# Fitting a nanobody to a SnoaL-like domain

How does a binder cover a surface where aromatic rings lie beside acidic side chains? Rings offer nonpolar area to bury, while carboxylates are costly to shield from water without a polar partner. This is the problem posed by our target, a bacterial SnoaL-like domain-containing protein. All structures here are modelled, and every effect on binding is a computer's judgment of the predicted interface, not a measurement.

Target: MESTNIIEQYLKALEVGSYEEMMKLFTSDAIIHSPLYGEVKASKFYEDLFADTSESKITLLNIFKGEDDFTGAGHFRYDWKMADGTPVSFECVDVFKFSEDNLINKLTIIYDTAGTRPAFEKMKS

Starting nanobody: EVQLVESGGGLVQTGDSLRLSCAASGSTSNIIAMAWFRQAPGKQRELVARVLLSGTTEYADFAKVRFTISRDTAKQTVYLQMSSLRPEDTAVYYCAVKKDGKLYWGQGTQVTVSS

Here is the predicted structure of the unmutated complex.
């Protein structure tokens, strides 16, 4: 299934931290809804995220299809080491909306920020 | 592989200015940030400033007023303009780039500020 393949490619690009490979997966006008970074264009979100990251480990748990062909979700564990070396870990669900060209047009990131927000705010201070 | 060459270091007097340059060459795709770090003897390496692909700049507190980072995208070169130098700025200054999730380092250039 092409949406499953796109979600897997997304998670691999996220783990590797490859900006070029990440941008190939998104439409030019794609928007990210992030608990820490807010609503922001994908190009800026991944620029900031990768600059703020020293290491990522992704453990895929499940992939879900929406009722239509344009929605999917990935459930994974994210072991995130921030740029200052601070490690945080969380389970995350990303909800994807796809364009007719099988690119990501919107990505909504859902996880409990109790651990990540204090660490993130300290790093940015 | 990406290669980084720093230049512009040297011995200067308190109050002087100095401009560091770092040129990136080789495999320069996926560079999302270019930065300057410094390491004084016996201390940990610390960020001085960085510039992102978008042009956004970020500075350490000690650098915010006296130092300016800039990037020439066409030349893949990052600069650090240092003003009002003090003896405590004495350190090896390292150029770094963030590429493909990794931080790559130059060999460093010595800056010595005499009183």
């Amino acid at each position: 299934m092409e949406s499953t393949n796109i979600i897997e490619q997304y998670l691999k690009a996220l783990e590797v931290g490859s900006y070029e490979e990440m941008m190939k997966l998104f439409t030019s006008d794609a928007i990210i809804h992030s608990p820490l970074y807010g609503e922001v264009k994908a190009s800026k979100f991944y620029e900031d995220l990768f600059a703020d990251t020293s290491e990522s480990k992704i453990t895929l748990l499940n992939i879900f299809k929406g009722e239509d062909d344009f929605t999917g979700a990935g459930h994974f564990r994210y072991d995130w080491k921030m740029a200052d070396g601070t490690p945080v870990s969380f389970e995350c669900v990303d909800v994807f909306k796809f364009s007719e060209d099988n690119l990501i047009n919107k990505l909504t990131i859902i996880y409990d920020t109790a651990g990540t927000r204090p660490a993130f705010e300290k790093m940015k201070s | 592989e990406v290669q980084l060459v720093e230049s512009g270091g040297g011995l200067v007097q308190t109050g002087d200015s100095l401009r560091l340059s770092c040129a990136a060459s080789g495999s320069t795709s996926n560079i999302i940030a270019m930065a300057w770090f410094r390491q004084a003897p016996g201390k940990q390496r610390e960020l001085v400033a960085r510039v992102l692909l978008s042009g956004t700049t970020e500075y350490a507190d000690f650098a915010k007023v006296r130092f300016t980072i800039s990037r020439d995208t066409a030349k893949q070169t990052v600069y650090l303009q240092m003003s009002s130098l003090r003896p405590e700025d004495t350190a090896v200054y390292y150029c770094a780039v963030k590429k493909d999730g990794k931080l790559y380092w130059g060999q460093g250039t010595q800056v010595t500020v005499s009183s």

Residues are numbered sequentially along each chain, not by an antibody scheme. The target site comprises helical residues Val16, Tyr19, Glu20, Glu47, Phe50 and Ala51, with Gly17, Ser18 and Thr53 in loops. Each trial alters the nanobody and is compared with the reference, the best design so far.

## CDR1 and CDR2 against the helices

Trial 1, L53V in CDR2, gives a poorer predicted binder. Leu53 rests against the target's Tyr19, whereas with the shorter valine no reliable binding pose emerges.

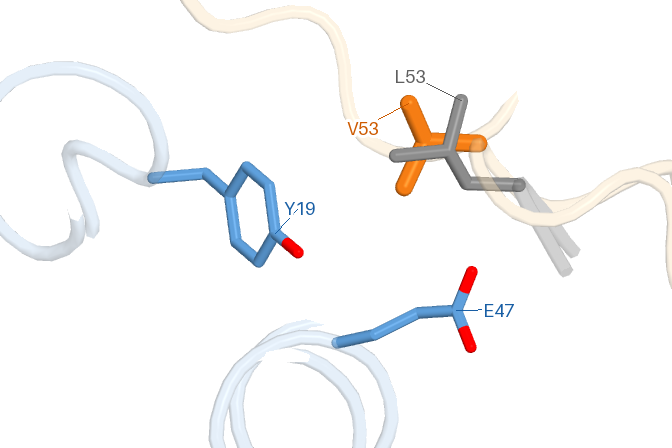
L53V beside target Tyr19 and Glu47, with the old side chain gray, the new one orange and target residues blue. These views use one predicted model apiece and draw its polar contacts as dashes; only those that persist from model to model count as bonds in the text.

Trial 2, A33I in CDR1, also makes a poorer predicted binder. Ala33 has no consistent contact to lose, and the variant's placement is uncertain, so contacts offer no explanation.

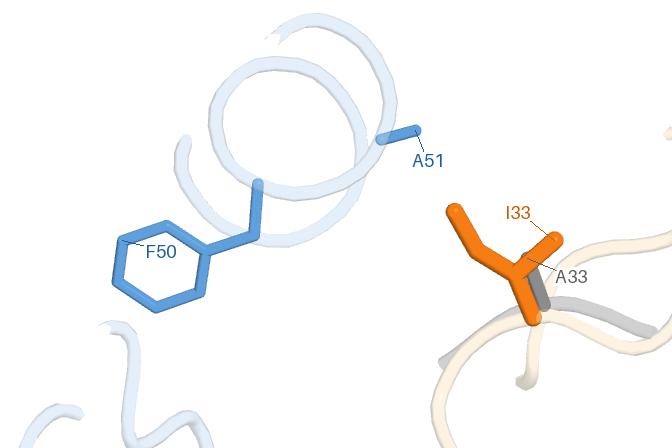
A33I near target Phe50 and Ala51.

Trial 3 combines R50Q and L52G in CDR2, and the predicted binder is poorer. Arg50 forms a salt bridge with target Asp52 and hydrogen-bonds to the Ala51 backbone, though it sits near the like-charged Lys124. Leu52 lies against target Glu47 and Ala51. Removing both charge and bulk may explain why the variant cannot be placed reliably.

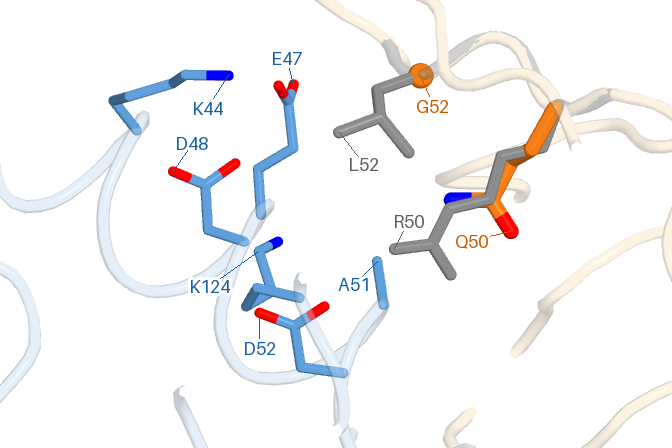
R50Q and L52G laid onto the earlier pose, near target Glu47, Ala51, Asp52 and Lys124.

Trial 4 pairs I32L with A33I and yields a better predicted binder. Leu32 keeps isoleucine's contacts with target Tyr19 and Phe50 and adds Glu47, while Ile33 meets Ala51. Since A33I alone was poorer, leucine's different branching may let its neighbor fit. Both changes enter the reference.

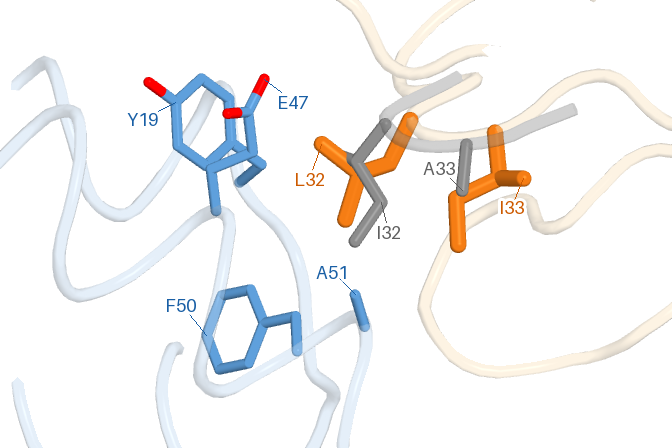
I32L and A33I with target Tyr19, Glu47, Phe50 and Ala51.

With trial 5, N30G in CDR1, comes another better predicted binder. Asn30 hydrogen-bonds to target Glu20 in the starting design, but by now only leans on it. Glycine scarcely reaches Glu20, while Asp100 in CDR3 gains contact with target Ser18. Shedding a polar group that no longer bonds to the target may let the loops settle. Gly30 is kept.

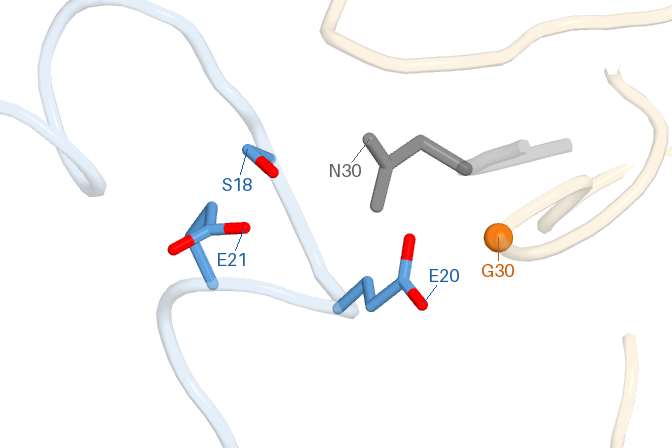
N30G near target Ser18, Glu20 and Glu21.

Trial 6, L32V, produces a poorer predicted binder. Valine still touches target Tyr19 and Glu47 but loses Phe50, and the binder's Leu53 loses a backbone hydrogen bond to Glu47. Valine seems too short to span this patch.

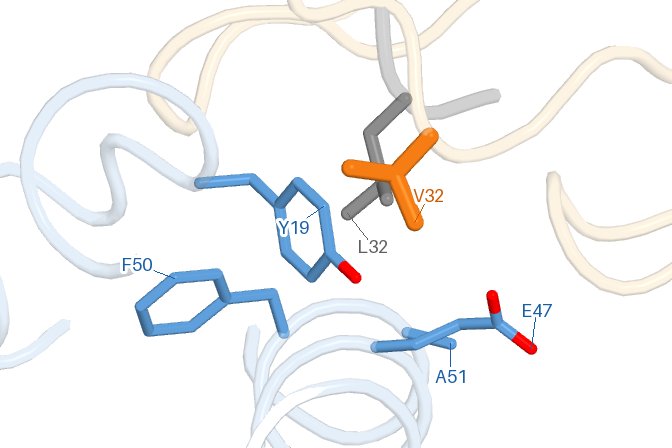
L32V with target Tyr19, Glu47, Phe50 and Ala51.

## CDR3 and the loop at Gly17 and Ser18

In trial 7, L53F and D100A together make a much poorer predicted binder, with no dependable pose. Leu53 lies against target Tyr19, and Asp100 now hydrogen-bonds to Ser18. The ring could crowd the former site, and alanine cannot make the latter bond, but their effects are inseparable here.

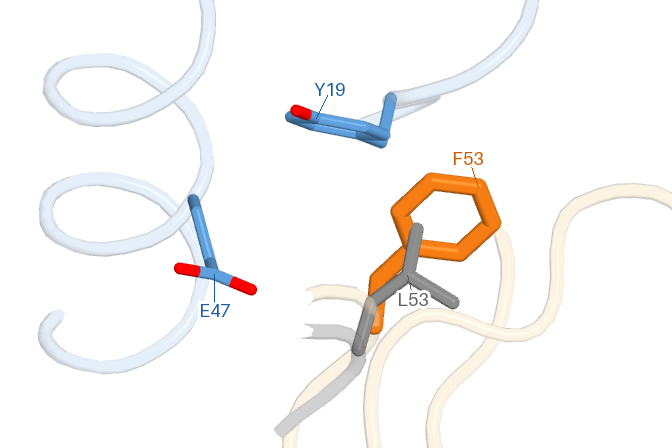
L53F near target Tyr19 and Glu47.

Trial 8 tests D100Y alone, and the predicted binder is much poorer. The compact carboxylate that bonds to target Ser18 gives way to a large ring, and the pose becomes uncertain. Tyrosine can hydrogen-bond too, but probably not at the same reach.

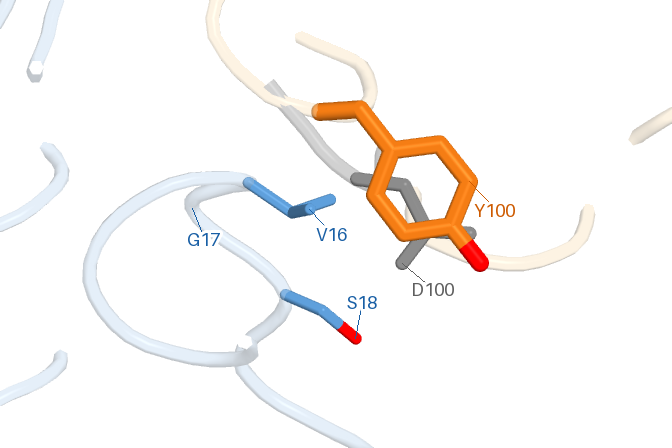
D100Y beside target Val16, Gly17 and Ser18.

Trial 9 introduces S29L in CDR1 and G101P in CDR3: a much poorer predicted binder, again without a settled pose. Ser29 only grazes target Glu20, and Gly101 grazes Val16 and Gly17. Light contact need not mean spare room. Leucine's bulk or proline's rigid backbone could be responsible.

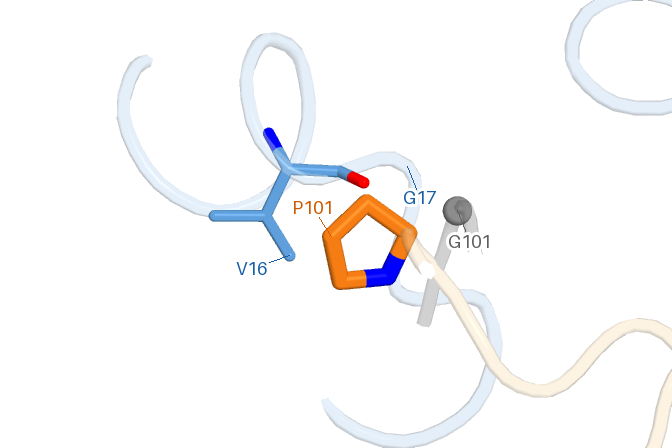
G101P laid onto the earlier pose, beside target Val16 and Gly17.

## Around Tyr19 and Glu47

Trial 10, L52M with L53V, gives a better predicted binder. Met52 keeps contact with target Glu47 but leaves Ala51, and Val53 lies against both Tyr19 and Glu47, without leucine's backbone bond to Glu47. Elsewhere, Asp100 gains target Val16 and Arg50 loses its bond to the Ala51 backbone. L53V was poorer in trial 1, so its value apparently depends on flexible Met52, the intervening CDR1 changes, or both. The pair is carried forward.

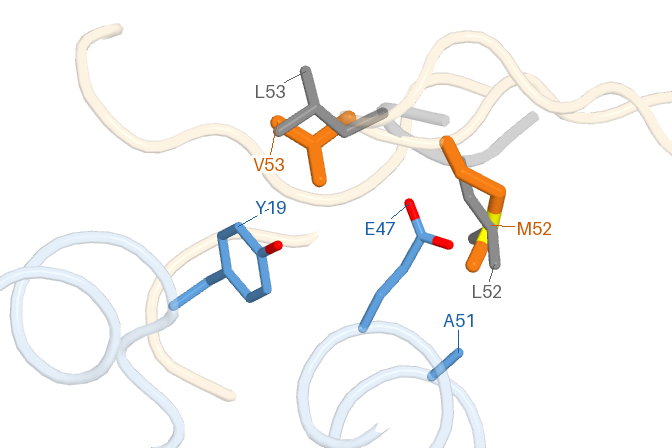
L52M and L53V with target Tyr19, Glu47 and Ala51.

Trial 11 joins L32F to G101D, and a much poorer predicted binder results. Leu32 nestles among target Tyr19, Glu47 and Phe50, while Gly101 skims Val16, Gly17 and Ser54. The variant has no trustworthy pose, and either enlargement might crowd the interface.

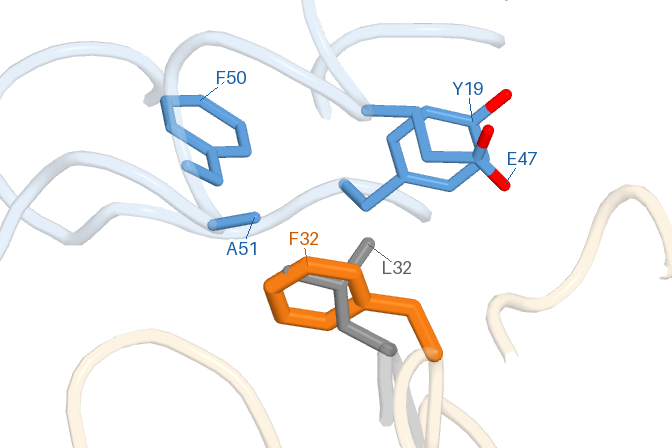
L32F with target Tyr19, Glu47, Phe50 and Ala51.

For trial 12, M52L with V53G, the predicted binder is much poorer. Leu52 still meets target Glu47, but Gly53 loses Tyr19 and hardly touches Glu47, and Asp100 leaves Val16. Arg50 regains its contacts with target Ala51 and Asp52, evidently without compensating. Uncovering Tyr19 is a plausible cost, although the two changes are not separated.

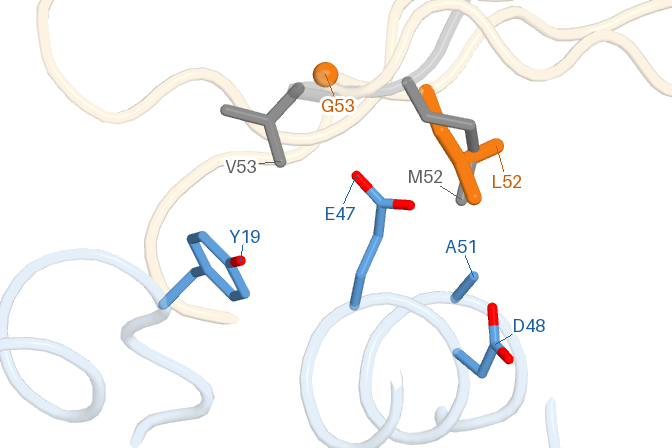
M52L and V53G near target Tyr19, Glu47 and Ala51.

Trial 13, L32A, makes a much poorer predicted binder that cannot be positioned with confidence. A methyl group presumably leaves empty the space leucine fills among target Tyr19, Glu47 and Phe50, extending the trend seen with valine.

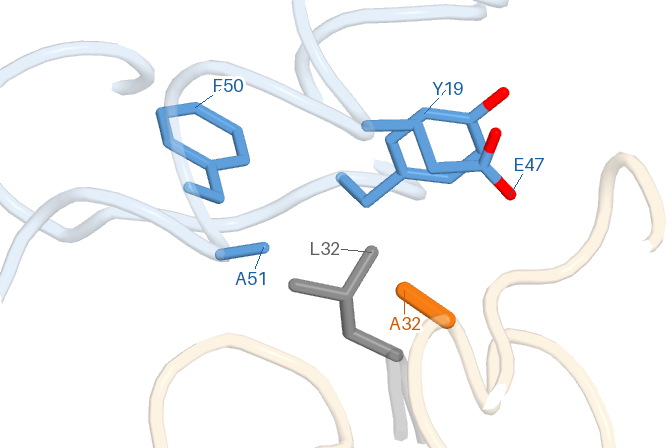
L32A with target Tyr19, Glu47, Phe50 and Ala51.

A poorer predicted binder comes from trial 14, S54G in CDR2. Ser54 hydrogen-bonds to target Glu47 through both backbone and side chain, and glycine keeps only the backbone bond. Met52 gains target Ala51 while Asp100 loses Val16. The hydroxyl appears to be a useful partner for the carboxylate.

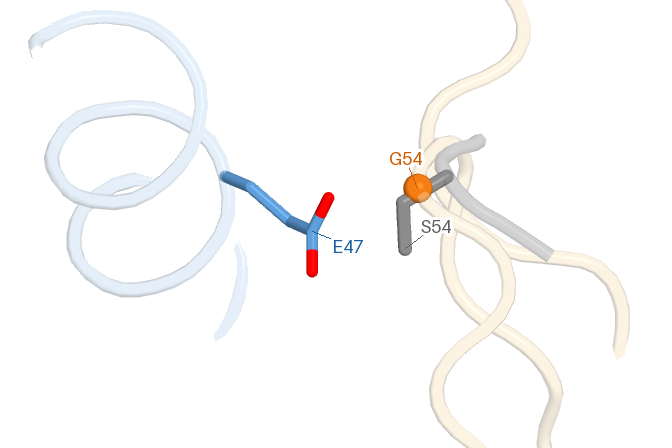
S54G beside target Glu47.

Trial 15, V53L, restores the original residue and gives a poorer predicted binder. Leucine keeps target Tyr19 but no longer presses against Glu47. Again Met52 gains Ala51 and Asp100 loses Val16. This isolates valine's advantage in the present setting, where its compact branch may seat CDR2 more snugly.

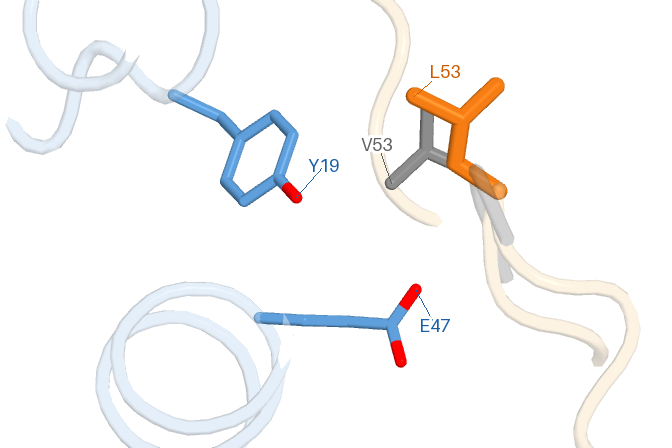
V53L with target Tyr19 and Glu47.

## CDR1 and the Glu20 edge

Trial 16, S29F, yields a much poorer predicted binder with an unresolved pose. Ser29 only brushes target Glu20, so lost contact explains little. Together with trial 9, this suggests that large nonpolar groups suit the position badly.

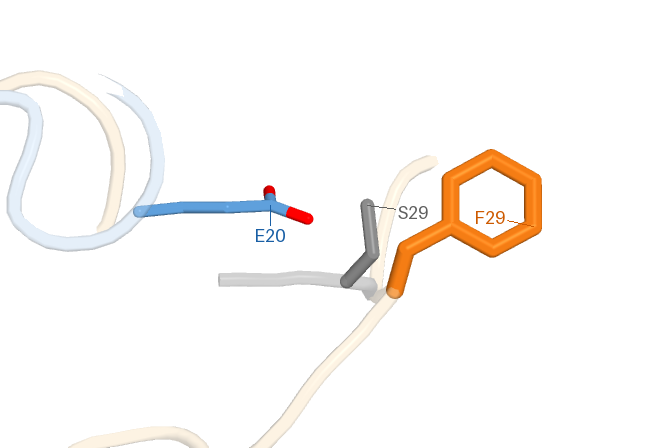
S29F laid onto the earlier pose, near target Glu20.

Trial 17 combines L32P and G101A; the predicted binder is much poorer and has no reliable placement. Proline is unlikely to match leucine's reach across target Tyr19, Glu47 and Phe50, and alanine adds a methyl beside Val16 and Gly17. Either could matter.

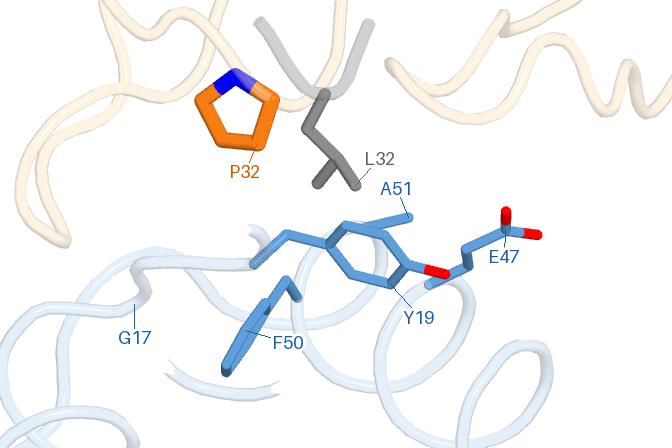
L32P near target Gly17, Tyr19, Glu47 and Phe50.

Trial 18, G30L, produces a better predicted binder. Leucine lies against target Glu20, which glycine scarcely reached. In CDR3, Lys99 gains a salt bridge to Glu20 and Gly101 a backbone hydrogen bond with Gly17, although Asp100 loses Val16. Leucine may cover the glutamate's nonpolar stem while lysine satisfies its charge, a role less suited to polar asparagine. Leu30 is kept.

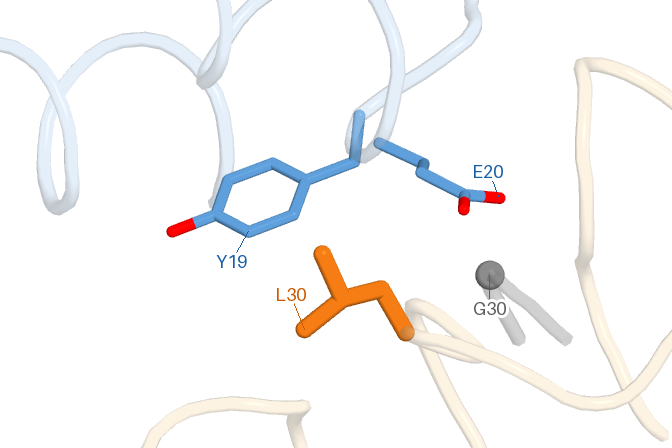
G30L beside target Tyr19 and Glu20.

## What the site asks of a binder

The design from trial 18 is the best overall. Carrying N30L, I32L, A33I, L52M and L53V, it is a far better predicted binder than the start, with a confidently modelled interface.

Final nanobody: EVQLVESGGGLVQTGDSLRLSCAASGSTSLILIMAWFRQAPGKQRELVARVMVSGTTEYADFAKVRFTISRDTAKQTVYLQMSSLRPEDTAVYYCAVKKDGKLYWGQGTQVTVSS

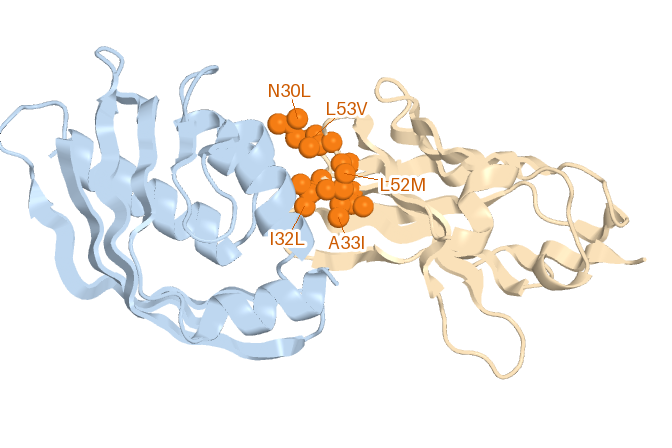
The whole final complex, target pale blue and binder pale orange, with side chains that differ from the start as orange spheres.

The predictions favor a closely fitted aliphatic center. The binder's Leu32 spans target Tyr19, Glu47 and Phe50, with Ile33 alongside on Ala51. Met52 and Val53 cover Glu47, valine also reaching Tyr19, and Leu30 covers Glu20. Ile33 and Val53 are favored only in context, since each was poorer alone in the starting design.

Around this center, the predictions favor matched polar partners: the binder's Ser54 for target Glu47, and Asp100 for Ser18. The final model also pairs Ser29 and Lys99 with Glu20, Lys98 with the Phe50 and Thr53 backbones, and Gly101 with Gly17, though neither lysine was varied.

The predictions disfavor shrinking position 32, removing the hydroxyl at 54, and placing aromatic rings at 29 or 100. Rings at 32 or 53, glycine at 52 or 53, and replacements for Gly101 also appear only in poorer predicted binders, but always alongside another change, so those warnings are less certain.